# Fitting a helical minibinder to a Brachionus lipocalin-family protein

A surface that mixes charged and nonpolar groups poses a double problem. Its nonpolar side chains gain from being covered, whereas its lysines and arginines resist losing water unless a polar partner is supplied. Such a site was the target here, on a lipocalin/cytosolic fatty-acid binding domain-containing protein from Brachionus.

Target sequence: MASELLGTWILEQSENINEYFKQLGMAANRRKVAVTIKPSVVISKSDDDLWCIAIDMKSKGTETVFRVGNEVDSSNELKYVFDIRFYFDSRKRCRSVFHFENPNKLIQKMHFIDTEESQVIIREITTDGNLLETMEMNGVQATRLFKRA

Starting 80-residue binder: DDEDDFELLYFALENFEDMIEDGESPSEVRRVLKVIADVIGEIMKRNPDEEIEYAGERLSLKELFEIIVNEQKKIDELAQ

All structures and binding effects described here were computed, not measured. Each round made replacements in the running best binder, initially the starting design.

## Round 1: leucine in place of Glu7, arginine in place of Glu14

On the binder's first helix, Glu7 formed a salt bridge with target Arg85 and lay against Phe86, while Glu14 paired with target Lys60 and hydrogen-bonded to Ser59. The variant was predicted to engage the target less strongly than the running best did. No reliable pose emerged, but removing acids beside basic residues probably cost attraction.

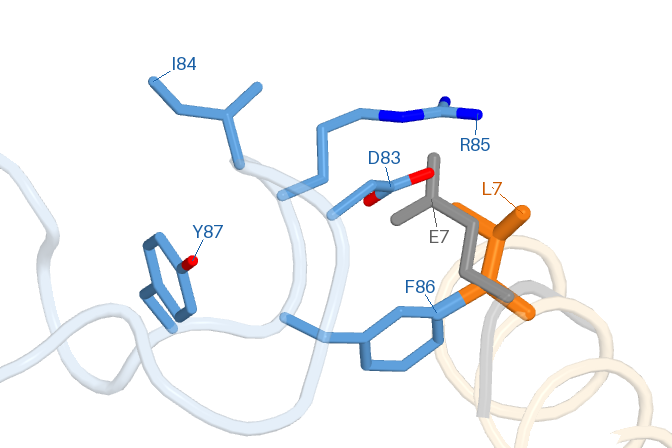
Leucine in place of Glu7 near target Arg85 and Phe86, with the old side chain gray, the new one orange and target residues blue. Throughout, dashed lines are the polar contacts of just the one model drawn; only those that persist from model to model count as bonds in the text.

## Round 2: asparagine in place of Asp4, arginine in place of Leu8

On the same helix, Asp4 paired with target Arg30, and Leu8 rested against target Asn29, Arg30 and Val33. This binder was a far weaker predicted hit than the running best. Its placement was uncertain; arginine may have disrupted nonpolar packing and repelled target Arg30.

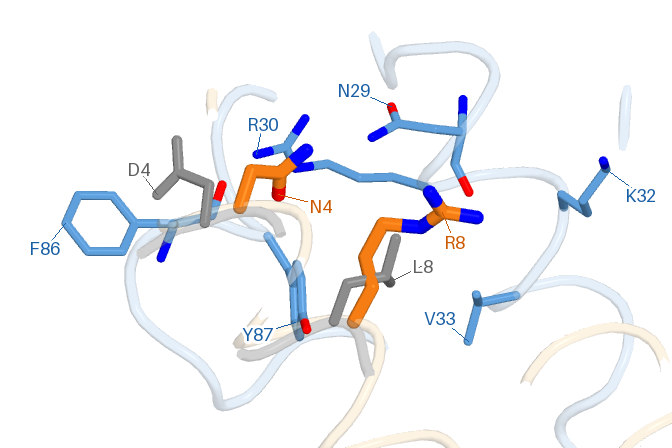
Arginine in place of Leu8 and asparagine in place of Asp4, overlaid on the earlier pose near target Asn29, Arg30 and Val33.

## Round 3: aspartate in place of Val39

Val39, on the binder's second helix, only grazed target Val33. With aspartate there, the binder was expected to bind far less tightly. The complex could not be modelled reliably, but a carboxylate beside valine would plausibly lose water without gaining a partner.

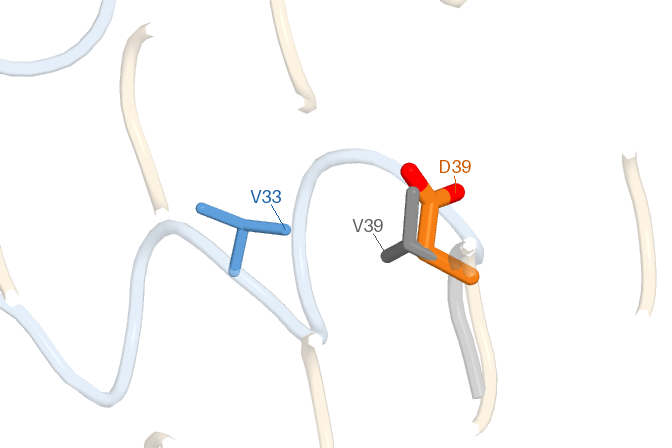
Aspartate in place of Val39, overlaid on the earlier pose beside target Val33.

## Round 4: valine in place of Phe6 and Leu8, tryptophan in place of Glu7

Binder Phe6 made no lasting contact, Glu7 met target Arg85 and Phe86, and Leu8 met target Asn29, Arg30 and Val33. Predicted affinity after these replacements was essentially unchanged, and they were not kept.

Trp7 lay against target Arg85 and Phe86, and Val8 still reached target Arg30 and Val33. Aromatic packing may have offset the loss of polar links to target Arg85, Thr36, Lys38 and Lys32.

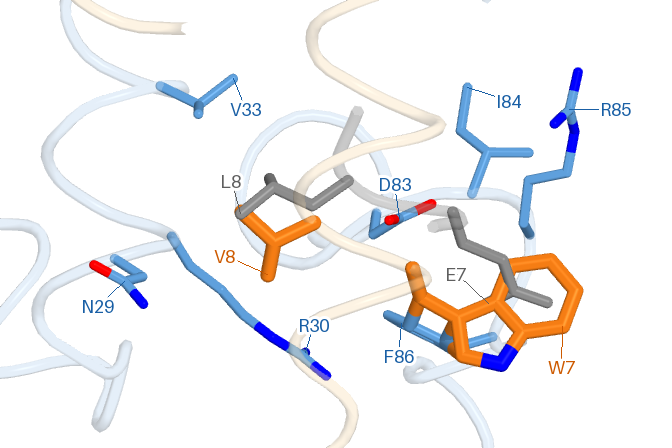
Valine in place of Leu8 and tryptophan in place of Glu7, near target Arg30, Val33, Arg85 and Phe86.

## Round 5: aspartate in place of Glu3, alanine in place of Glu7 and Val35

Binder Glu3 had no steady partner, Glu7 paired with target Arg85, and Val35, on the second helix, touched target Lys32 and Val33. Modelled binding deteriorated relative to the running best. No dependable pose resulted, though either alanine could have removed useful contact.

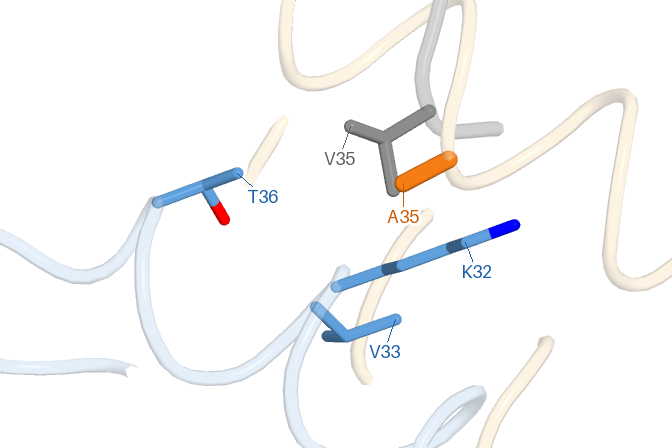
Alanine in place of Val35, near target Lys32, Val33 and Thr36.

## Round 6: tyrosine in place of Phe11, glutamate in place of Asp18, lysine in place of Glu28

On the first helix, Phe11 nestled among target Val33, Ile37, Met57, Lys60 and Ile84, and Asp18 touched target Lys58. Glu28, on the second, brushed target Lys38. The variant was predicted to engage the target far less strongly than the running best did. It could not be placed confidently. A hydroxyl in nonpolar surroundings and a lysine facing another lysine were both possible causes.

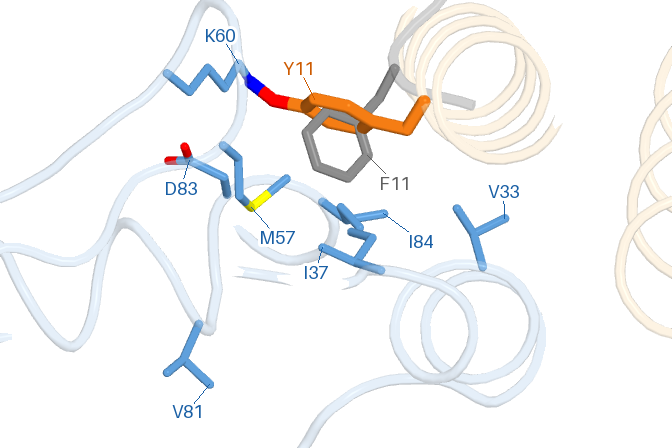
Tyrosine in place of Phe11, among target Val33, Ile37, Met57, Lys60 and Ile84.

## Round 7: methionine in place of Val39

Binder Val39 lay just within reach of target Val33. The methionine binder was a comparable predicted hit to the running best and was not retained. Met39 settled against that valine, while binder Asp38 lost its salt bridge to target Lys32. Together with round 3, this suggested that the position tolerated nonpolar bulk better than negative charge.

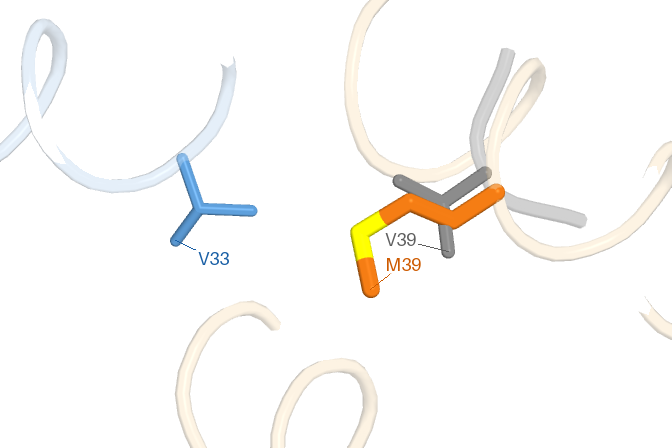
Methionine in place of Val39, beside target Val33.

## Round 8: tyrosine in place of Asn15, aspartate in place of Glu42

Asn15, on the first helix, hydrogen-bonded to target Thr36 and touched Ile37; Glu42, on the second, had no lasting contact. With both replacements, the binder was expected to bind far more tightly, and it became the running best.

Tyr15 lay against target Ile37 and Lys58 and hydrogen-bonded to the backbone of Lys38. Asp42 touched target Asn29 and paired with Lys32. Elsewhere, binder Glu24 switched from target Lys38 to Lys58, and binder Arg31 bonded to the backbone of target Thr36. Binder Glu7 lost its salt bridge, and Val32 its packing. Tyrosine's combination of ring and hydroxyl probably helped, but neither replacement was made alone.

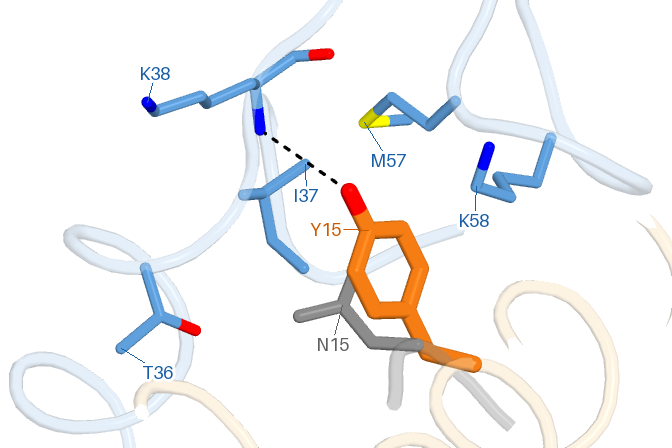
Tyrosine in place of Asn15, near target Thr36, Ile37, Lys38 and Lys58.

## Round 9: glutamine in place of Tyr15, lysine in place of Arg31

Binder Tyr15 spanned target Ile37, Lys38 and Lys58. Arg31, on the second helix, bonded to target Thr36 while lying near the like charge of Lys38. Predicted affinity after these replacements was greatly reduced. No trustworthy pose was found; glutamine could offer hydrogen bonds but presumably not the ring's packing, and lysine may also have contributed.

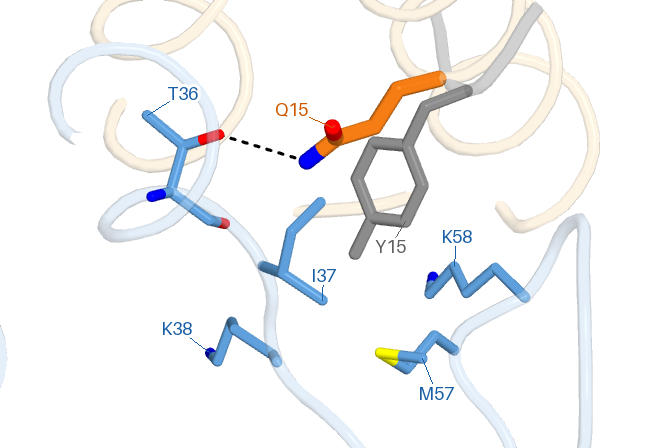
Glutamine in place of Tyr15, near target Ile37, Lys38 and Lys58.

## Round 10: serine in place of Tyr15

This replacement altered only the binder tyrosine that contacted target Ile37, Lys38 and Lys58. Modelled binding deteriorated sharply relative to the running best. Although the pose was unresolved, the result implied that a hydroxyl was insufficient without the ring's reach and surface.

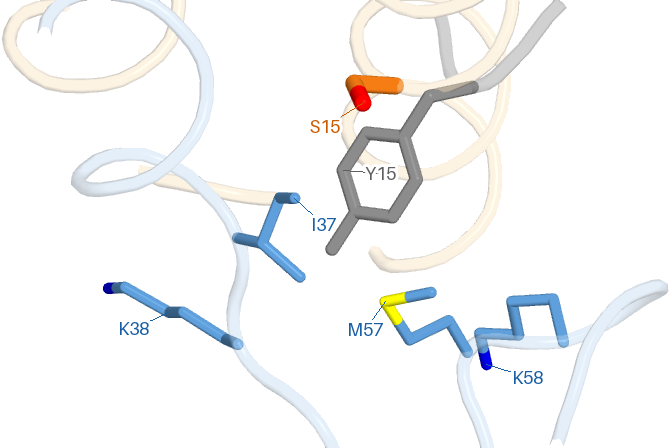
Serine in place of Tyr15, near target Ile37, Lys38, Met57 and Lys58.

## Round 11: aspartate in place of Glu14, glycine in place of Glu24, phenylalanine in place of Asp42

Binder Glu14 bonded to target Ser59 and Lys60, Glu24 in the loop paired with target Lys58, and Asp42 met target Asn29 and Lys32. The variant was predicted to engage the target far less strongly than the running best did. Its contacts were uncertain, but depriving lysines of acidic partners was a likely cause.

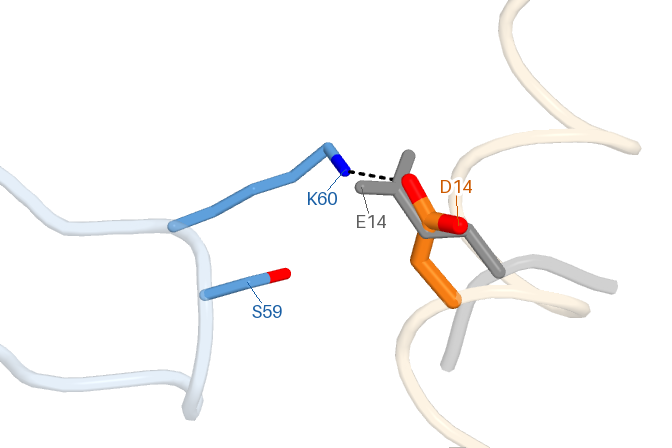
Aspartate in place of Glu14, near target Ser59 and Lys60.

## Round 12: histidine in place of Val32

Val32, on the binder's second helix, no longer touched the target steadily. The histidine binder was a stronger predicted hit and became the running best.

His32 hydrogen-bonded to target Thr36, which a valine side chain cannot do, and this probably explained the gain. Binder Arg31 gave up its bond to that threonine and its unfavorable proximity to target Lys38. Binder Val39 and Asp42 gained, respectively, packing and a hydrogen bond with target Asn29.

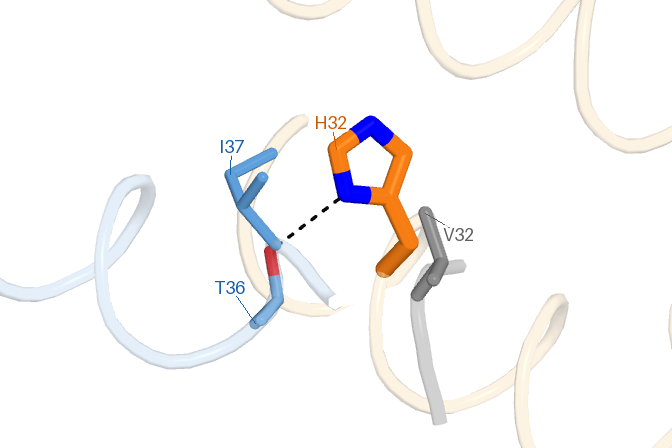
Histidine in place of Val32, near target Thr36 and Ile37.

## Round 13: methionine in place of Glu14, serine in place of Asp22, aspartate in place of Glu24

Binder Glu14 now simply rested against target Ser59, while Asp22, on the first helix, and Glu24 paired with target Lys58. Predicted affinity after these replacements was about the same, and they were set aside.

Met14 lay against target Lys60. Ser22 hydrogen-bonded to target Lys58 and Asp24 kept a salt bridge to it, so that lysine apparently remained satisfied.

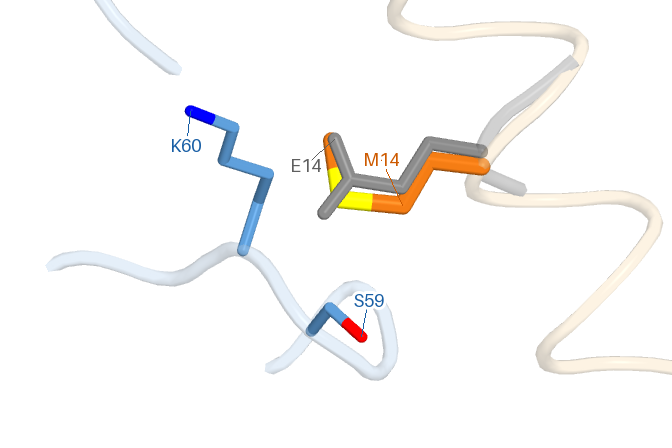
Methionine in place of Glu14, near target Ser59 and Lys60.

## Round 14: glutamate in place of Asp4

Binder Asp4 held target Arg30 through packing, a salt bridge and a backbone hydrogen bond. Modelled binding held steady, and the running best stood. Glu4 lost those contacts and approached the like charge of target Asp89, while binder Glu14 regained a hydrogen bond to target Ser59. The contacts did not readily explain the even result.

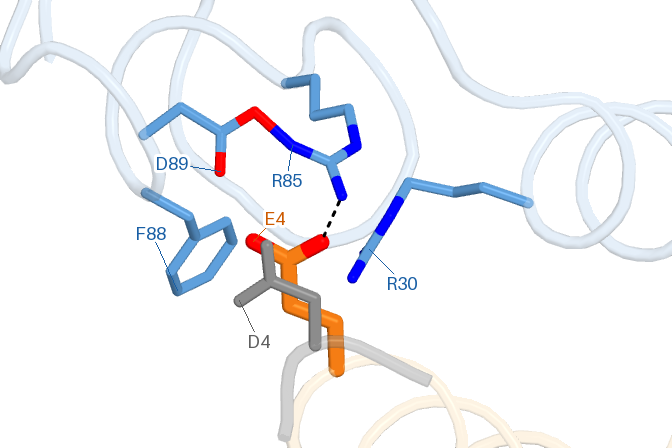
Glutamate in place of Asp4, near target Arg30 and Asp89.

## Round 15: glutamine in place of Glu24

In the binder's loop, Glu24 lay along target Lys58 and formed a salt bridge with it. The glutamine variant was predicted to engage the target less strongly than the running best did. Gln24 merely skimmed target Lys38. Because the amide is nearly the same size as the acid, charge was probably what mattered.

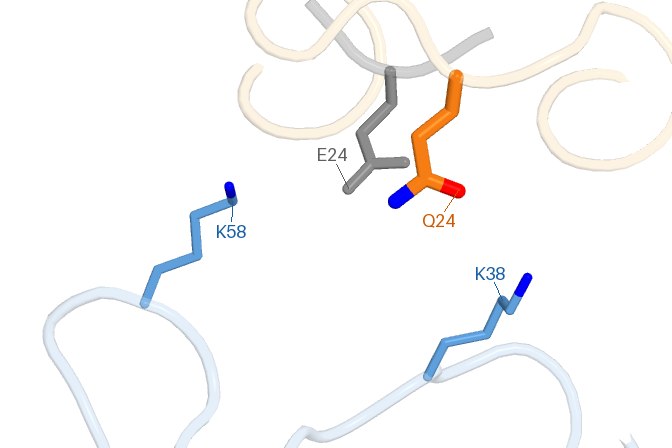
Glutamine in place of Glu24, near target Lys38 and Lys58.

## Round 16: glutamate in place of Asp4, aspartate in place of Glu24, alanine in place of Val35

Binder Asp4 paired with target Arg30, Glu24 paired with target Lys58, and Val35 touched target Lys32, Val33 and Thr36. With these replacements, the binder was expected to bind more tightly, and all were kept.

Glu4 and Asp24 preserved the salt bridges, while Ala35 touched only target Val33. Binder Asp5 took over from Asp42 in hydrogen-bonding to target Asn29, and binder Glu28 settled against target Lys38. Each replacement had appeared earlier in a variant showing no predicted gain, so none could be credited individually; together they may have let the helices seat differently.

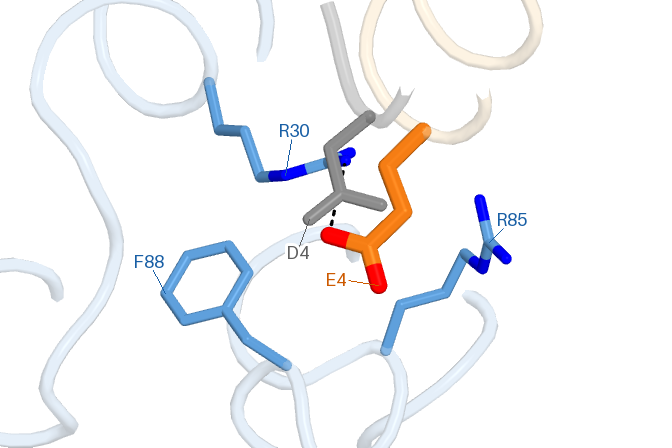
Glutamate in place of Asp4, near target Arg30, Arg85 and Phe88.

## The resulting design and what the target wants

The best design overall came from round 16 and was predicted to bind far more tightly than the start. It carried Glu4, Tyr15, Asp24, His32, Ala35 and Asp42.

Final sequence: DDEEDFELLYFALEYFEDMIEDGDSPSEVRRHLKAIADVIGDIMKRNPDEEIEYAGERLSLKELFEIIVNEQKKIDELAQ

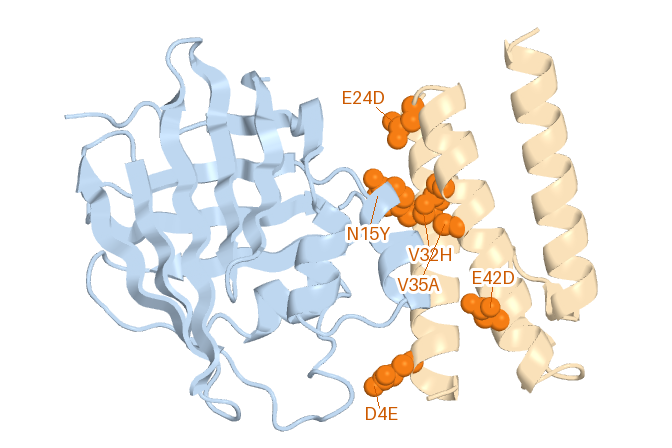
The final complex, with the target pale blue, the binder pale orange and side chains that differ from the start as orange spheres.

The predictions favored a nonpolar center, with binder Leu8, Phe11, Ala12 and Ala35 covering the patch around target Val33 and Ile37. Beside it, they favored tyrosine at binder position 15, for packing and a hydrogen bond to the target backbone, and histidine at 32, facing target Thr36. Around this center they favored binder acids: position 4 for target Arg30, 7 for Arg85, 22 and 24 for Lys58, 28 for Lys38, and 42 for Lys32. Only at 24 was removal of the charge tested alone, and positions 7 and 22 accepted neutral residues in some combinations.

The predictions disfavored a smaller polar residue at binder position 15, an acid at 39 and a neutral amide at 24. Less certainly, because other replacements accompanied them, they argued against positive charge at 8, 14 or 28, tyrosine at 11 and phenylalanine at 42.